# Substitutions in a minibinder directed at a PilZ domain-containing protein

The target was a PilZ domain-containing protein.

Target sequence: MAASEGEQRRQYFRLRYPKSARPVIRVEDKTFSVCESSEGGLRVLMGQVASLYCGLRMSATVSLHDENDVDIEGSILRFDDNEVVIKLDKGLSFKDMVSEQRYVKQKFPNFLSGQRQNIQFAG

Starting binder sequence: QSLYDEAWLRLLDYIDAAKAGMAASGMSPEETEAGFDRLLDSPEIQAFKHRLIREANEIEPDPDPF

All structures and binding outcomes described here were predicted computationally rather than measured.

## 1. E33→P and F66→Q

In the starting binder, the initial reference, E33 in helix 2 formed a salt bridge with target K95. The terminal F66 hydrogen-bonded to target R14 through its backbone and lay against R14, G40, G41 and V85. Owing to the two substitutions, the complex was predicted to weaken.

P33 made no stable contact, and Q66 only grazed target L77. Either loss could have been responsible.

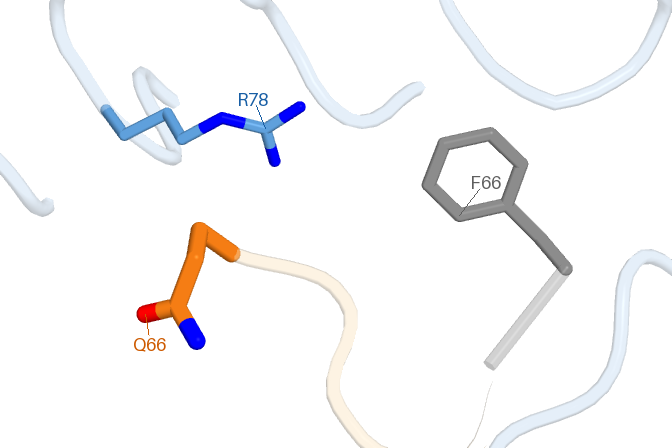
F66→Q near target R78, with the earlier binder overlaid on the new pose (old side chain gray, new orange, target residues blue). The close-ups each come from a single predicted structure, whose polar contacts are dashed; the description keeps to bonds found in a majority of the models.

## 2. W8→F and I45→L

W8 in helix 1 touched target F13, F94, M97, V98 and Q101 and hydrogen-bonded to the R14 backbone; I45 in helix 3 touched target F94. The predictions suggested that this variant might well bind more tightly, and it became the reference.

F8 retained target F13, M97 and Q101, while L45 scarcely reached F94. Although binder L9 gained target R116 and binder P65 gained a backbone hydrogen bond with target Q11, neither substitution could be credited individually.

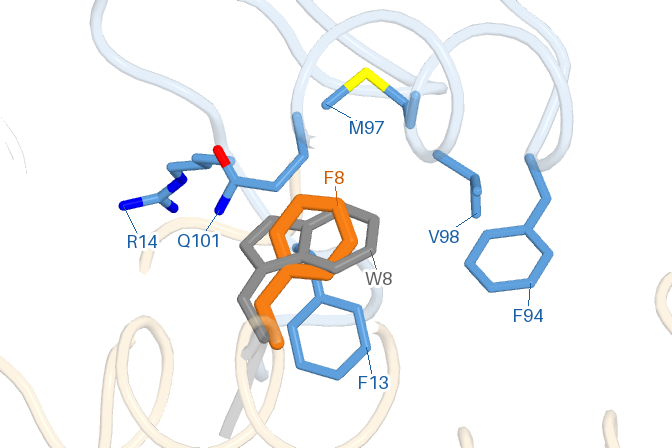
W8→F among target F13, R14, F94, M97, V98 and Q101.

## 3. D62→E

D62, in the binder's terminal loop, formed salt bridges with target R10 and R14 and a backbone hydrogen bond with R10. The predicted consequence of D62→E was weakened binding.

Both salt bridges survived, but that hydrogen bond disappeared, as did the one between binder D64 and target R14. The extra methylene probably shifted the loop despite conserving its charge.

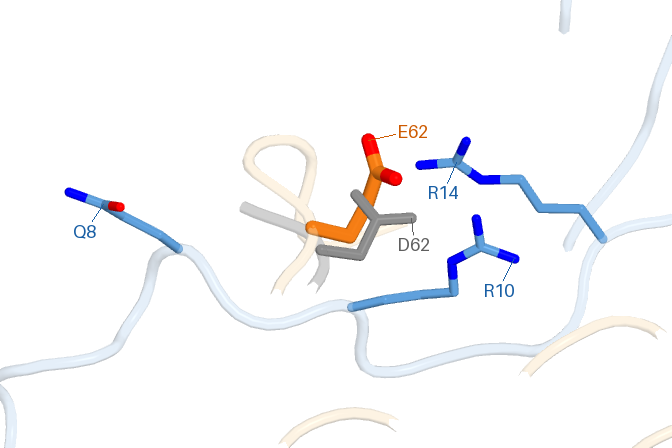
D62→E beside target Q8, R10 and R14.

## 4. I53→L and F66→Q

I53 in helix 3 rested on target Q11, Y12 and F13; binder F66 contacted target R14, G40, G41, L77 and V85. Modelled binding after these substitutions was weaker.

L53 lost target Q11, and Q66 touched only R14. As in variant 1, polar glutamine seemed a poor replacement for the ring, though its effect was not isolated.

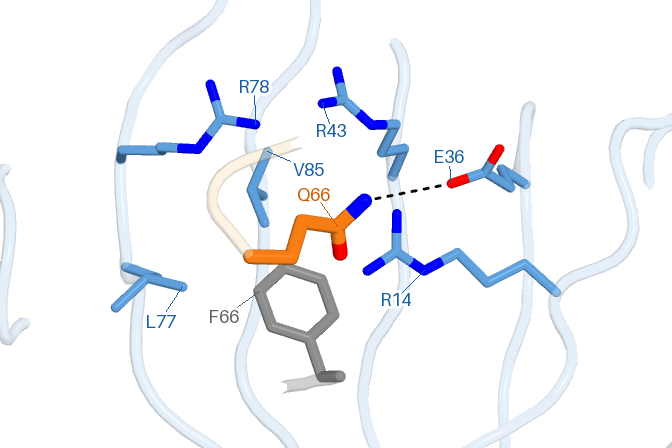
F66→Q near target R14, L77 and V85, with the earlier binder overlaid on the new pose.

## 5. L40→A

L40 in helix 2 lay against target K95 and V98. When introduced into this binder, L40→A greatly impaired predicted binding.

A40 only brushed target F94. New contacts from binder I15 and F36 to this patch apparently failed to replace the packing supplied by leucine in this variant.

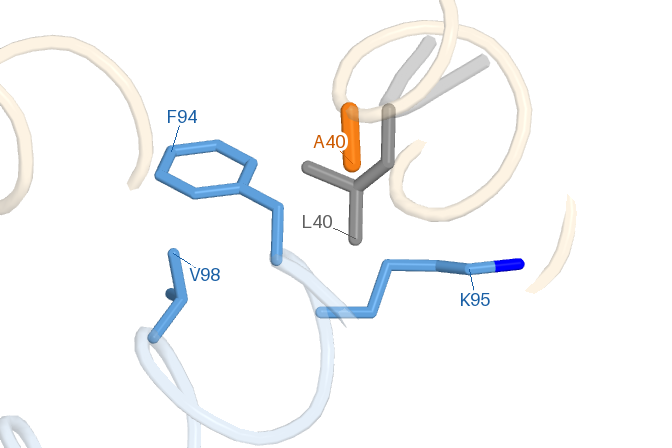
L40→A facing target F94, K95 and V98.

## 6. E6→P and L9→F

In helix 1, E6 touched target R116, and L9 touched target L112 and R116. The pair of substitutions appeared to impair computed binding.

P6 scarcely reached R116, F9 met target Q101 and L112, and binder A7 lost target F13. Proline, which lacks a backbone amide hydrogen, may have disturbed the helix, although the bulkier F9 could also have contributed.

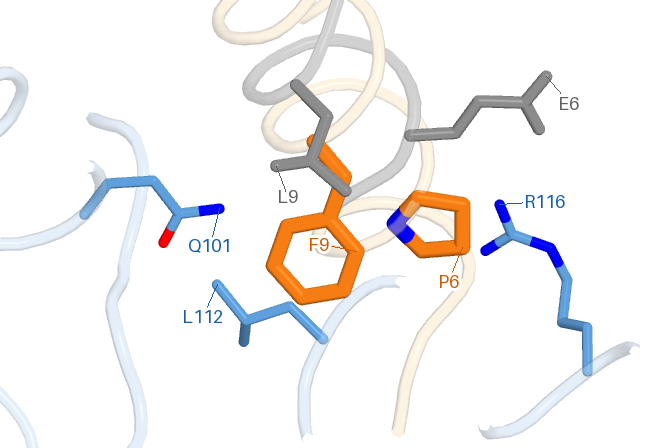
L9→F and E6→P near target Q101, L112 and R116.

## 7. L12→F and P65→Q

L12 in helix 1 contacted target Q101 and R102, and loop residue P65 shared a backbone hydrogen bond with target Q11. Owing to these substitutions, the modelled complex weakened.

Q65 kept that bond and added target Q8. F12 reached target F13, F94, V98 and Q101, while binder F8 lost M97 and Q101, suggesting that the two rings competed for space.

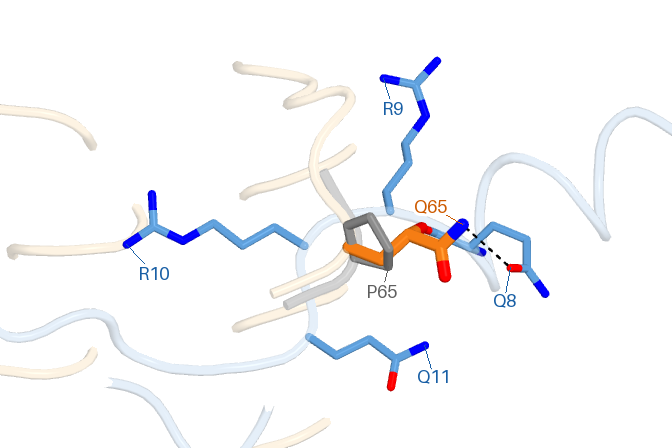
P65→Q alongside target Q8, R9, R10 and Q11.

## 8. L45→Y

L45 in helix 3 made only marginal contact with target F94. Taken alone, L45→Y gave a variant expected to bind far less tightly than the reference.

The variant could not be placed reliably on the target, so no contacts were available to explain the result.

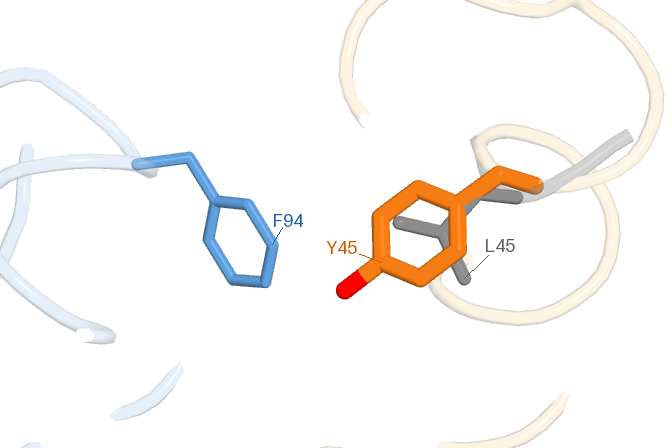
L45→Y with target F94.

## 9. L40→M

Binder L40 was seated against target K95 and V98. The computed consequence of L40→M was essentially preserved binding, and the reference was retained.

M40 kept both contacts and added target F94. A flexible hydrophobic chain of similar size could apparently stand in for leucine, with no clear benefit from the extra contact.

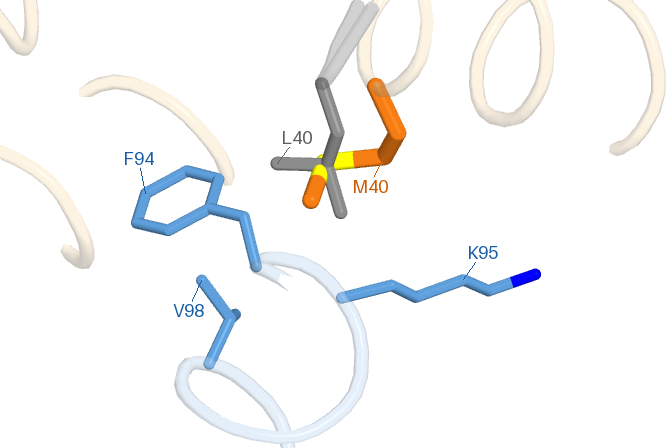
L40→M facing target F94, K95 and V98.

## 10. I53→P

Binder I53 covered target Q11, Y12 and F13. Predicted binding after I53→P was much weaker.

P53 touched target R10, Q11 and Y12 but not F13. Binder A7, F8 and L11 also lost target F13, M97 and F94, respectively, suggesting that proline in helix 3 disturbed hydrophobic packing well beyond its own position.

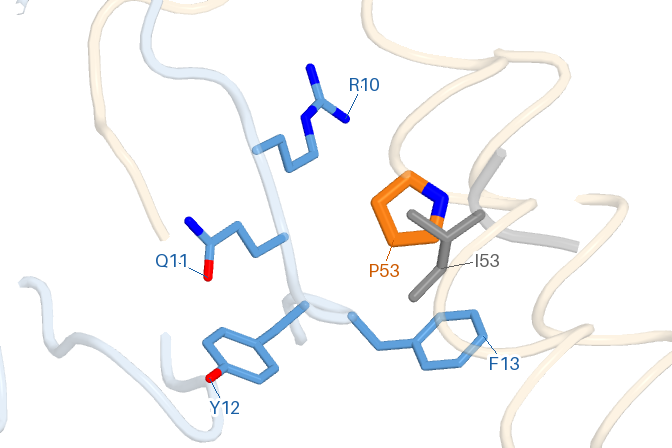
I53→P against target R10, Q11, Y12 and F13.

## 11. P65→L

Binder P65 engaged target Q11 backbone to backbone. When introduced into the loop, P65→L impaired modelled binding.

L65 preserved the hydrogen bond and added target Q8 and R9, so the contacts did not explain the decline. Proline's rigidity may have helped to hold the loop in its bound shape.

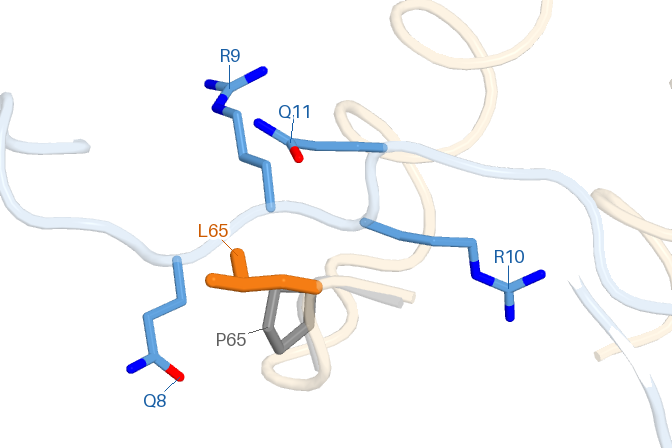
P65→L alongside target Q8, R9, R10 and Q11.

## 12. L40→S and F66→L

Binder L40 touched target K95 and V98, while binder F66 engaged target R14, G40, G41, L77 and V85. Together, the substitutions appeared to have little effect on predicted binding, and they were not carried forward.

S40 only skimmed target F94 and K95, and binder F36 took up K95 and V98. L66 lay against target G40, G41, L77 and K87, with a backbone hydrogen bond to S38. Given the cost of L40→A, either L66 offset a loss or serine was better tolerated than alanine.

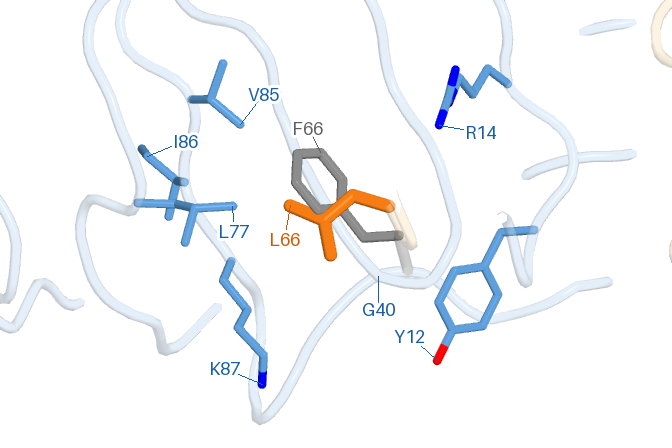
F66→L near target R14, G40, L77, V85 and K87.

## 13. L9→P and I53→V

Binder L9 contacted target L112 and R116, and binder I53 contacted target Q11, Y12 and F13. Owing to this pair of substitutions, the complex was predicted to weaken markedly.

V53 kept all three partners and added target R10, whereas P9 lost both of its own and merely grazed Q101. Proline within helix 1 was therefore the likelier cause, though it was not tested alone.

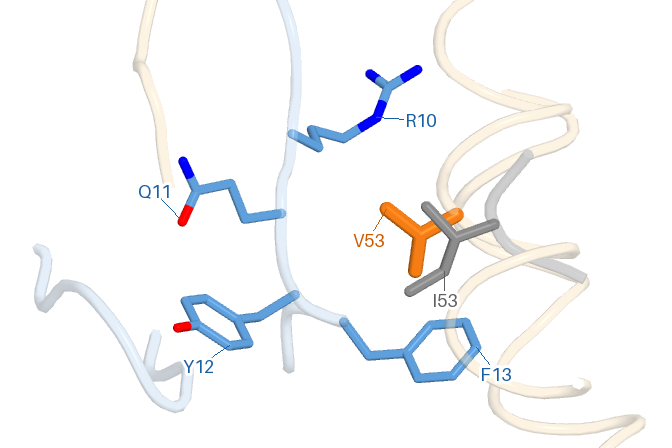
I53→V against target R10, Q11, Y12 and F13.

## 14. F48→L

F48 in helix 3 had no persistent contact with the target. Taken alone, F48→L gave a variant that was expected to bind more tightly, and it became the reference.

L48 likewise made no lasting contact. Binder I15 regained target F94, while binder L9 lost target R116. The benefit was presumably indirect, perhaps arising from altered packing between the binder's helices.

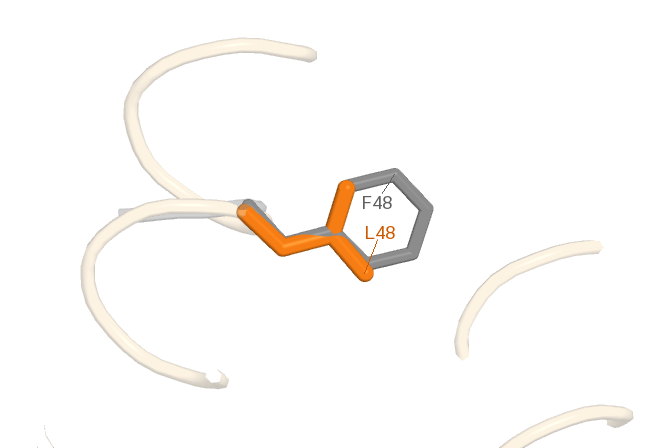
F48→L, with no target residue near enough to be drawn.

## 15. Q1→A and D13→L

The binder's N-terminal Q1 brushed target R116, and D13 in helix 1 formed a salt bridge with target K105. The modelled consequence of replacing both was weakened binding.

A1 made no stable contact, and binder I15 lost target F94. L13 still touched K105 but could not pair with its charge, which plausibly accounted for the decline.

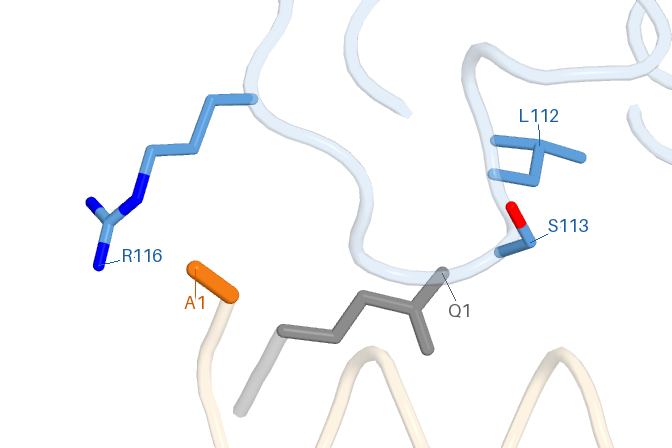
Q1→A near target L112, S113 and R116.

## 16. E6→L and L9→E

Binder E6 lightly touched target R116, and binder L9 rested on target Q101 and L112. Computed binding after these substitutions was about the same, leaving the reference unchanged.

L6 lay against R116, and E9 formed a salt bridge with it. These interactions may have balanced the loss of the L9 packing.

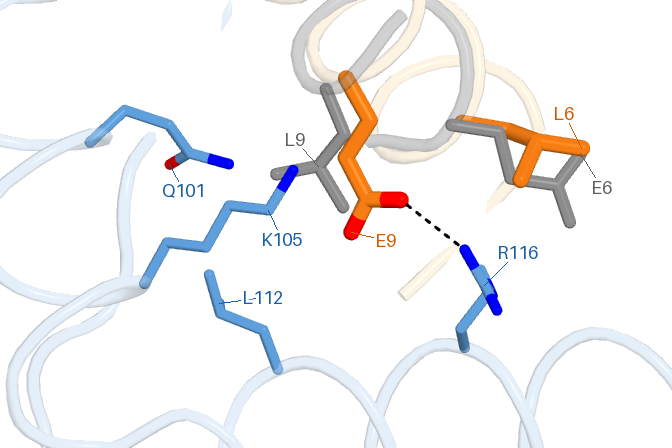
L9→E and E6→L near target Q101, K105, L112 and R116.

## 17. E33→K and L45→Y

In the reference, E33 had no persistent target contact, and L45 scarcely reached target F94. When introduced together, the substitutions severely impaired predicted binding.

Neither new side chain engaged the target consistently, and binder L9 and I15 lost target Q101 and F94, respectively. In view of variant 8, tyrosine was the likelier cause, perhaps because its bulk disturbed the helical bundle.

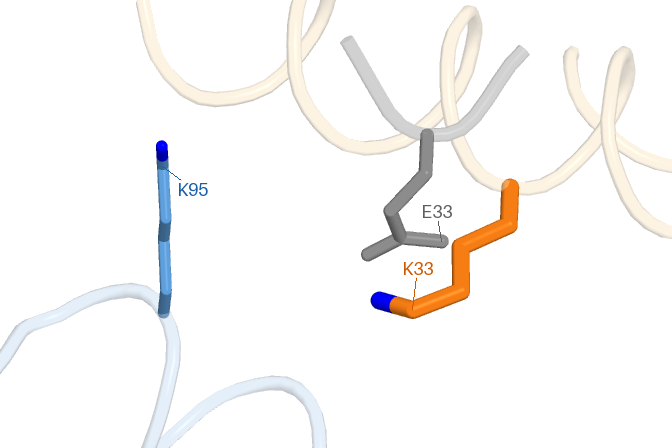
E33→K with target K95.

## Final design and interface requirements

The best design was variant 14, which carried W8→F, I45→L and F48→L. It was predicted to bind far better than the starting binder, and its interface was modelled with confidence.

Final binder sequence: QSLYDEAFLRLLDYIDAAKAGMAASGMSPEETEAGFDRLLDSPELQALKHRLIREANEIEPDPDPF

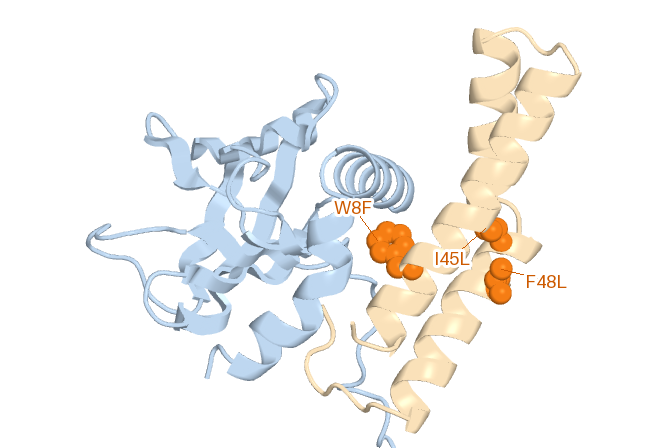
The final complex, with the target pale blue, the binder pale orange and side chains differing from the start shown as orange spheres.

The predictions favored a hydrophobic binder face against target F13, F94, M97 and V98 and their neighbors, built from binder A7, F8, L11, L12, I15 and I53. Leucine or methionine suited binder position 40. Leucine was preferred to tyrosine at 45 and to phenylalanine at 48, although neither position made much direct contact.

Around this patch, the favored design paired charges: binder D13, D16, D37 and K49 met target K105, R102, K95 and E39, respectively. In the binder's loop, the predictions favored the short acid D62 at target R10 and R14, proline at 65, and a hydrophobic residue at 66 against target G40, G41 and L77, while binder D64 paired with target R78.

The predictions disfavored tyrosine at binder position 45, alanine at 40 and glutamate at 62. Every variant that placed proline in a helix, put glutamine at 66 or removed the acid at 13 also fared worse in the models, although most of that evidence came from paired substitutions.